A minibinder for a Cucurbitaceae SUMO protein

The surface this binder covers is formed mainly by a beta strand and the alpha helix lying beside it, with a few neighboring residues at the rim. It belongs to Small ubiquitin-related modifier 1-like, a SUMO-family protein from Cucurbitaceae. The binder is a miniprotein of 84 residues.

Target sequence: MSKREESTRKPESEPDPEYVNIKVNGQDGSEVYFRVRKKTQLKKLMASYCQRQGQDQRIVAFLLDGHHITGNQTPEQLELKDGDEIDAMNHHGGGGGANCGFL

Starting binder sequence: MKPIKFKVGEKSFIIGRIKNPDDDAYVADITRKGKVNIFVFNADNQKGLKAFEEMLKFIIKNLAPKKVRKRLRKLLKEVKKKRQ

Modelled complex:
Amino acid sequence: MSKREESTRKPESEPDPEYVNIKVNGQDGSEVYFRVRKKTQLKKLMASYCQRQGQDQRIVAFLLDGHHITGNQTPEQLELKDGDEIDAMNHHGGGGGANCGFL
Amino acid sequence: MKPIKFKVGEKSFIIGRIKNPDDDAYVADITRKGKVNIFVFNADNQKGLKAFEEMLKFIIKNLAPKKVRKRLRKLLKEVKKKRQ
Repeated sequence: MSKREESTRKPESEPDPEYVNIKVNGQDGSEVYFRVRKKTQLKKLMASYCQRQGQDQRIVAFLLDGHHITGNQTPEQLELKDGDEIDAMNHHGGGGGANCGFL
Repeated sequence: MKPIKFKVGEKSFIIGRIKNPDDDAYVADITRKGKVNIFVFNADNQKGLKAFEEMLKFIIKNLAPKKVRKRLRKLLKEVKKKRQ
């Protein structure tokens, strides 16, 4: 049958109410922009960020407006909007981070 | 999977996968002039897989240099298999 001509636009590159664009600020001044679905658990964004930055995910905390967020949360649950910012903070007590919470 | 890295003009592409025991995602990391844009596709559901499949098709058709096309087509086949 006839070949279908592709759209001139990528679906992922257009505004889509199912997606949100989130900026992650690193302590080193780096800025990484993520486009994820609103229902995607943030652990996927966190893992992607840590892999790109070469950081161990276990020692990086993610903060929204100064409050810790967990990987089981979604942009939809946190009511994130385009341009919202998440801070990625490396635990400066590094290997000691587990010790600090150890009791 | 080993990341698939290539350049098109001023853009650098890294196509990869982040797989943990509890979750799976494909990633397209696109950097131009120091600005990093990362697209994350949930590989644990059909909408994420479909979106990544469509991005791969677009990249292969319009952007990919010859030297990475075979690897990208192999990845596309794996994604299609996962969708079925």

On the target, the strand includes E31 through R37, and the helix presents K43, K44, A47, S48, Q51 and R52. Each candidate below is compared with the template, meaning the best design so far, and its changes are carried forward only if it ranks higher. All structures and binding effects described here are computed predictions, and none is an experimental measurement.

1. Variant D29E shows a predicted loss of affinity. The change lengthens an acidic side chain in the binder's third strand by one methylene group while keeping its charge. Neither the starting design nor this candidate can be placed reliably on the target, so there are no trustworthy contacts to explain the result. D29 stays.

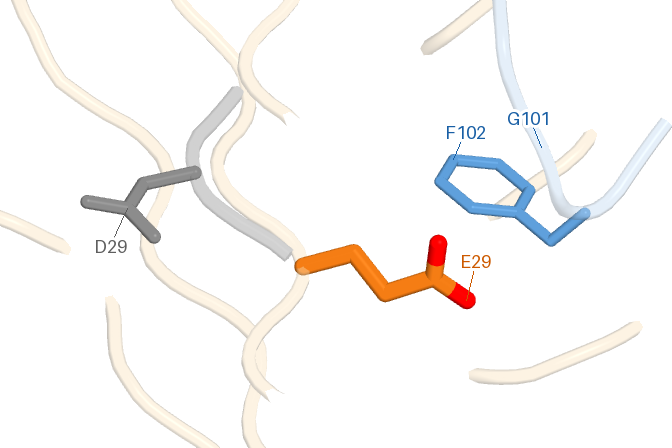
D29E near target G101 and F102, with the old binder laid onto the new pose, the old side chain in gray, the new one in orange and target residues in blue. Each close-up shows one of several predicted models, with close polar atoms joined by dashes; a bond that most other predictions lack is treated as absent in the text.

2. Swapped into the template together, D22E and D23L are predicted to impair binding. The first lengthens an acid in a binder loop, and the second replaces an acid in the third strand with a hydrophobic side chain. The binder's placement remains uncertain, and the effects of the two changes cannot be separated. Neither is kept.

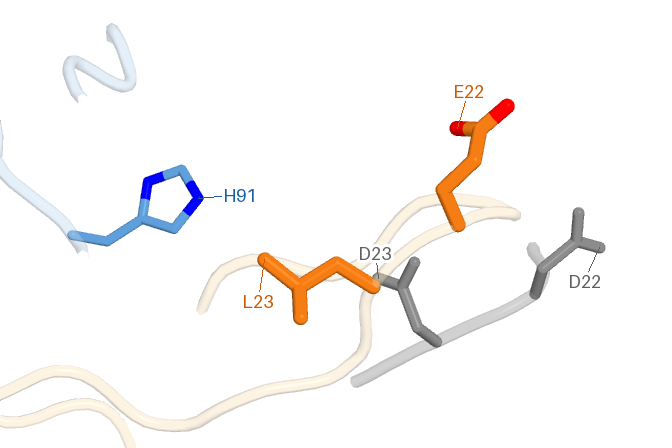
D22E and D23L with target H91, the old binder superimposed on the new pose.

3. The modelled grip of the N42F variant on the target loosens. A small polar amide in the binder's fourth strand gives way to a large aromatic ring. Such a ring generally needs a nonpolar surface to rest against, but without a dependable pose we cannot tell what it meets. The template keeps N42.

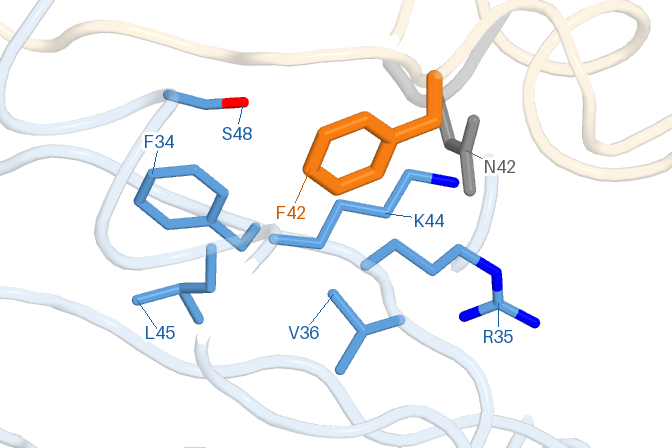
N42F with target F34, R35, V36, K44, L45 and S48, the old binder laid onto the new pose.

4. Variant V36L loses predicted affinity. This fourth-strand position of the binder stays hydrophobic, but leucine is longer and lacks the branching next to the backbone that makes valine well suited to strands. That could matter, although the complex is too uncertain to show it, and the change is dropped.

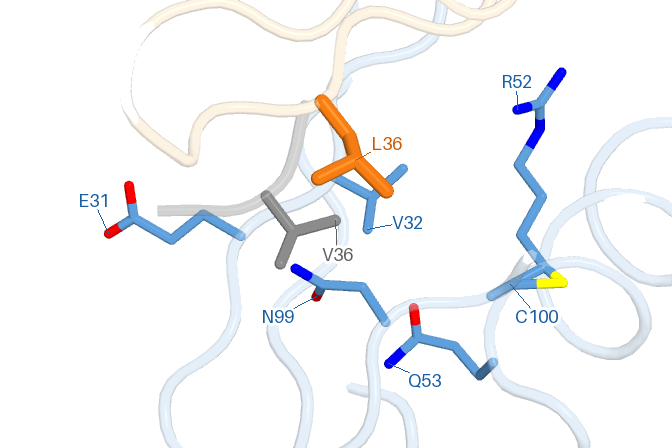
Binder change V36L with target E31, V32, R52, Q53, N99 and C100.

5. Introduced into the template, T31I weakens computed binding. Threonine and isoleucine both branch next to the backbone, so the main difference in the binder's third strand is a hydroxyl traded for more hydrocarbon. No clear binding arrangement emerges to account for the loss, and T31 stays.

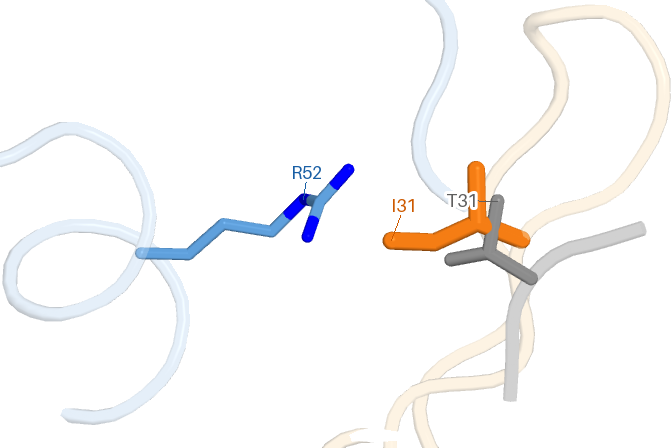
T31I shown with target R52.

6. With I38F and F41N together, the binder's predicted hold on the target slackens. Its fourth strand gains an aromatic ring at one position and loses one at another. Either change could disturb the packing around that strand, but the docking is still unresolved and neither can be singled out. Both are discarded.

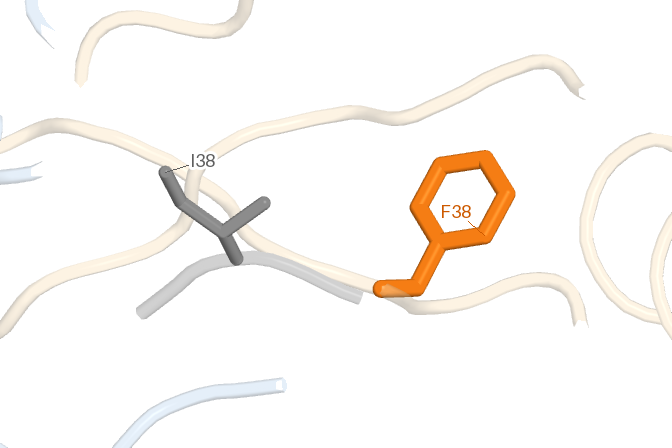
I38F with the old binder laid onto the new pose and no target residue close enough to draw.

7. For variant N42H, predicted affinity falls. Histidine is smaller and more polar than the phenylalanine of candidate 3, yet it too ranks below asparagine. This binder position may disfavor rings, though no reliable contacts support that inference. The starting design remains the template.

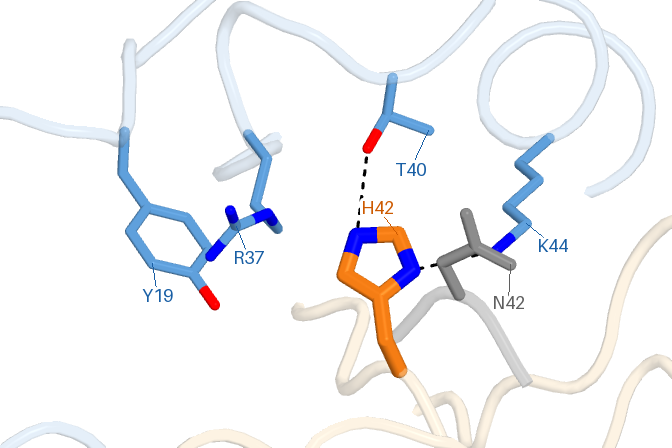
N42H with target Y19, R37, T40 and K44.

8. Placed in the template, V27S is expected to impair binding. Serine makes this site in the binder's third strand smaller and more polar, and it favors strand structure less than valine does. A cost to the binder's own fold is conceivable, but the interface is too poorly defined to offer an explanation. V27 is retained.

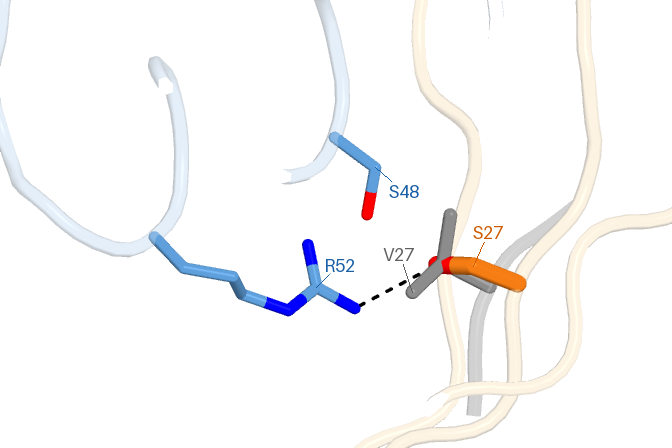
V27S with target S48 and R52.

9. The predicted grip of the K11Y variant tightens. An aromatic side chain replaces a flexible, positively charged one in the binder's second strand, and the binder now has a credible placement on the target. Y11 itself makes no consistent contact with the target, so its contacts do not explain the gain. The effect may be indirect, through the binder's shape or overall charge. K11Y enters the template.

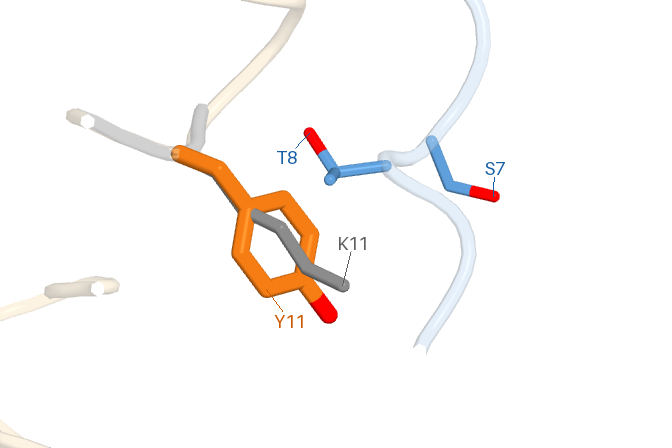
K11Y with target S7 and T8, the old binder superimposed on the new pose.

10. Variant G48D brings a predicted gain in affinity. Glycine at this position in the binder's first helix has no lasting contact with the target. Aspartate forms a hydrogen bond to target Y19, rests against target R37 and makes a salt bridge with it, a close pairing of opposite charges. Elsewhere, a backbone hydrogen bond from binder D24 to target K44 disappears. The new interactions probably outweigh that loss, since a carboxylate suits both a tyrosine hydroxyl and a positive arginine. G48D is carried forward.

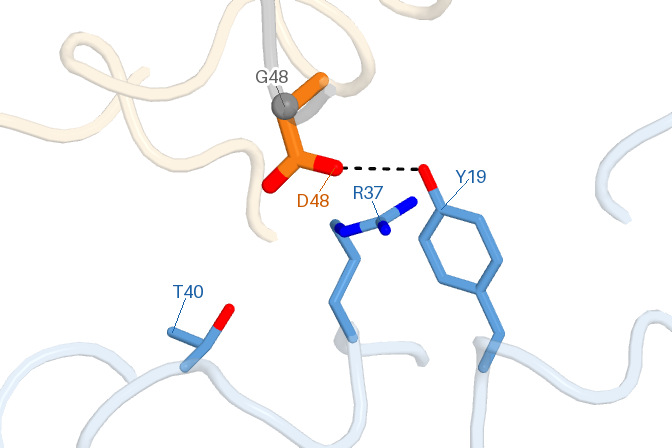
G48D with target Y19, R37 and T40.

11. Swapped into the template, F58I leaves predicted binding about the same. The phenylalanine, in the binder's first helix, only grazes target T8, and the smaller isoleucine has no persistent target partner. That marginal contact apparently contributes little. With no advantage to the change, the template keeps F58.

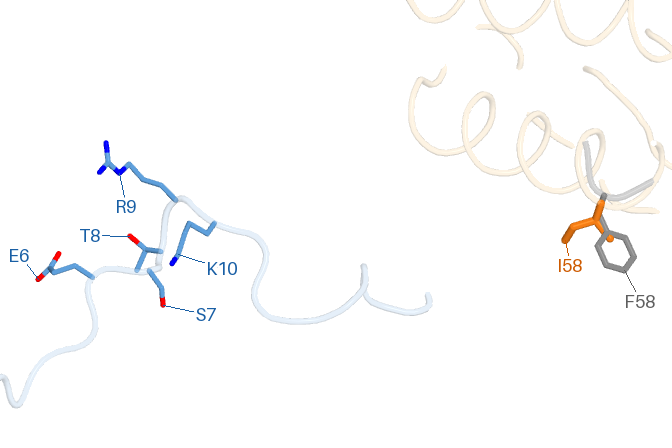
F58I with target E6, S7, T8, R9 and K10.

12. The modelled grip of the variant carrying N37L and N62G loosens. In the binder's fourth strand, N37 only brushes target Y33, whereas leucine packs against it. Position 62, in the first helix, has no regular target contact before or after. The contacts therefore do not explain the loss. Glycine often destabilizes helices, which might outweigh the added packing, but neither change is tested alone. Both are left behind.

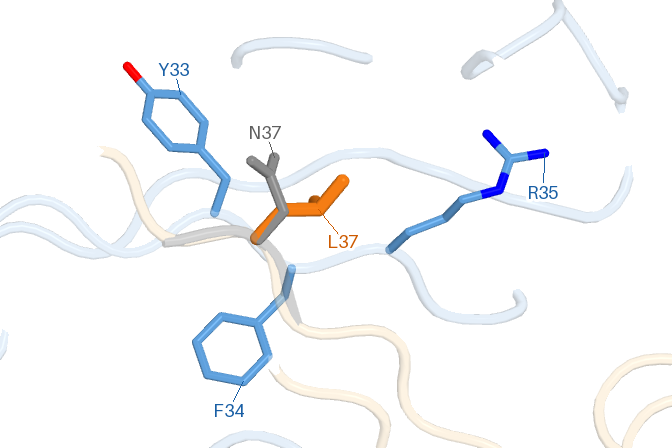
N37L with target Y33, F34 and R35.

13. The variant combining D29Y and V36M suffers a large predicted loss of affinity. In the template, binder D29 forms a salt bridge with target R52. Binder V36 lies against target V32 and R52, and its backbone hydrogen-bonds to the backbone of target Y33. After the changes, the binder no longer has a reliable placement at all. Tyrosine removes the charge that pairs with R52, while methionine puts a long, flexible side chain where compact valine sits on the paired strand. Either or both could be responsible, and neither is kept.

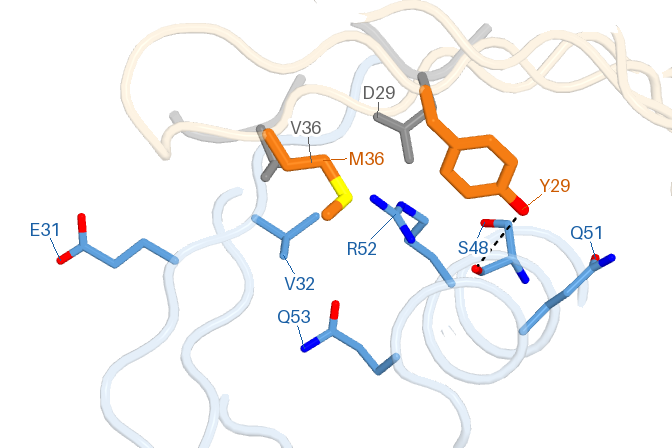
D29Y and V36M with target E31, V32, S48, Q51, R52 and Q53.

14. Added to the template together, D29E and N42D boost predicted binding. Binder E29 preserves the salt bridge with target R52 and, with its longer side chain, also packs against that residue. Binder D42 keeps asparagine's packing against target K44 and adds a salt bridge, supplying a complementary charge with almost no change in shape. Meanwhile, binder D23 and A25 lose their packing against K44. Both changes are plausible contributors, and both are carried forward. D29E alone ranks worse in candidate 1, but that template has no settled pose, so the comparison cannot assign the credit here.

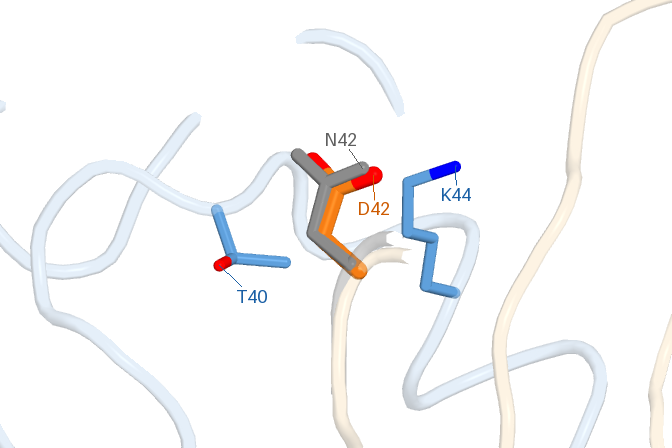
N42D with target T40 and K44.

15. The computed grip of the D23V variant tightens. In the template, D23 in the binder's third strand touches target K43 and forms a salt bridge with K44. Valine gives up the bridge but packs against target K43, K44 and A47, and the binder shifts on the target. Lysine has a long hydrocarbon stem beneath its charged tip, so these lysines and the alanine can offer a nonpolar patch. With binder D42 already pairing with K44, filling that patch may be worth more than another acid, although the shift could also contribute. D23V joins the template.

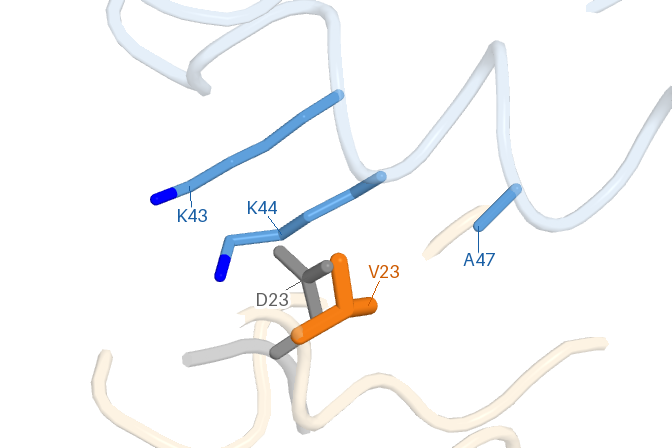
D23V with target K43, K44 and A47.

16. Variant K47H is roughly level with the template in predicted affinity. K47, in the binder's first helix, forms a salt bridge with target E18 and lies against target R37, which brings like charges close together. Histidine packs against target Y19 and R37, with neither the bridge nor the repulsion. The benefits and costs may cancel, and K47 stays.

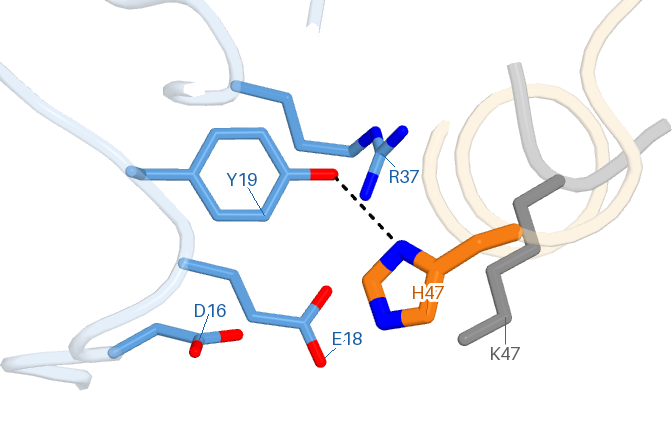
K47H with target D16, E18, Y19 and R37.

17. Swapped into the template, K47E makes no appreciable difference to predicted binding. Reversing the charge replaces the salt bridge to target E18 with one to target R37, and binder M55 gains a contact with target E12. Lysine, histidine and glutamate all fare similarly, perhaps because this position has both an acidic and a basic target neighbor, and binder D48 already pairs with R37. The template is unchanged.

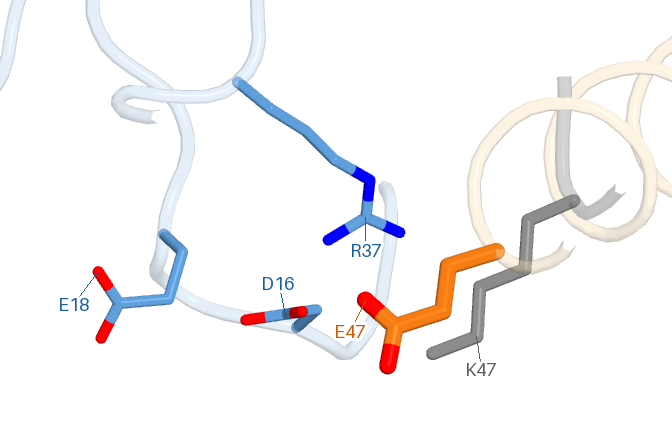
K47E with target D16, E18 and R37.

The best design overall is candidate 15, which carries K11Y, D23V, D29E, N42D and G48D. It ranks far above the starting design in predicted binding, and its interface is modelled with confidence.

Final binder sequence: MKPIKFKVGEYSFIIGRIKNPDVDAYVAEITRKGKVNIFVFDADNQKDLKAFEEMLKFIIKNLAPKKVRKRLRKLLKEVKKKRQ

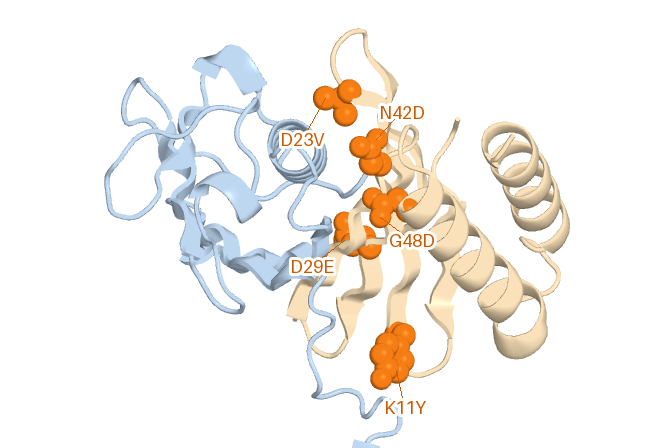
The whole final complex, with the target in pale blue, the binder in pale orange and the side chains that differ from the start as orange spheres.

The predictions favor a binder that lays a strand alongside the target's strand. Backbone hydrogen bonds join binder V36 to target Y33, binder I38 to target Y33 and R35, and binder V40 to target R35. The branched hydrophobic side chains at these positions supply packing: V36 against target V32 and R52, I38 against target V32 and F34, and V40 against target F34, V36 and K44. Binder K35 and F39 add contacts with target Y33 and R35, respectively. Along the target's helix, nonpolar side chains also suit the model, with binder I18 against A47, S48 and Q51, binder V23 against K43, K44 and A47, and binder A25 against K44.

Around this core, the predictions favor acids that reach the target's basic residues: binder E29 for R52, binder D42 for K44, and binder D48 for R37, with a hydrogen bond to target Y19 as well. Tyrosine is preferred to lysine at binder position 11 for reasons the contacts do not reveal, while positions 47 and 58 tolerate the alternatives tried. Candidates with bulkier residues at binder positions 36 or 38, rings at 42, or glycine at 62 all rank lower, though that evidence comes from paired changes or uncertain poses. What the predictions disfavor most clearly is removing the acid that meets target R52 while also replacing the compact valine at binder position 36.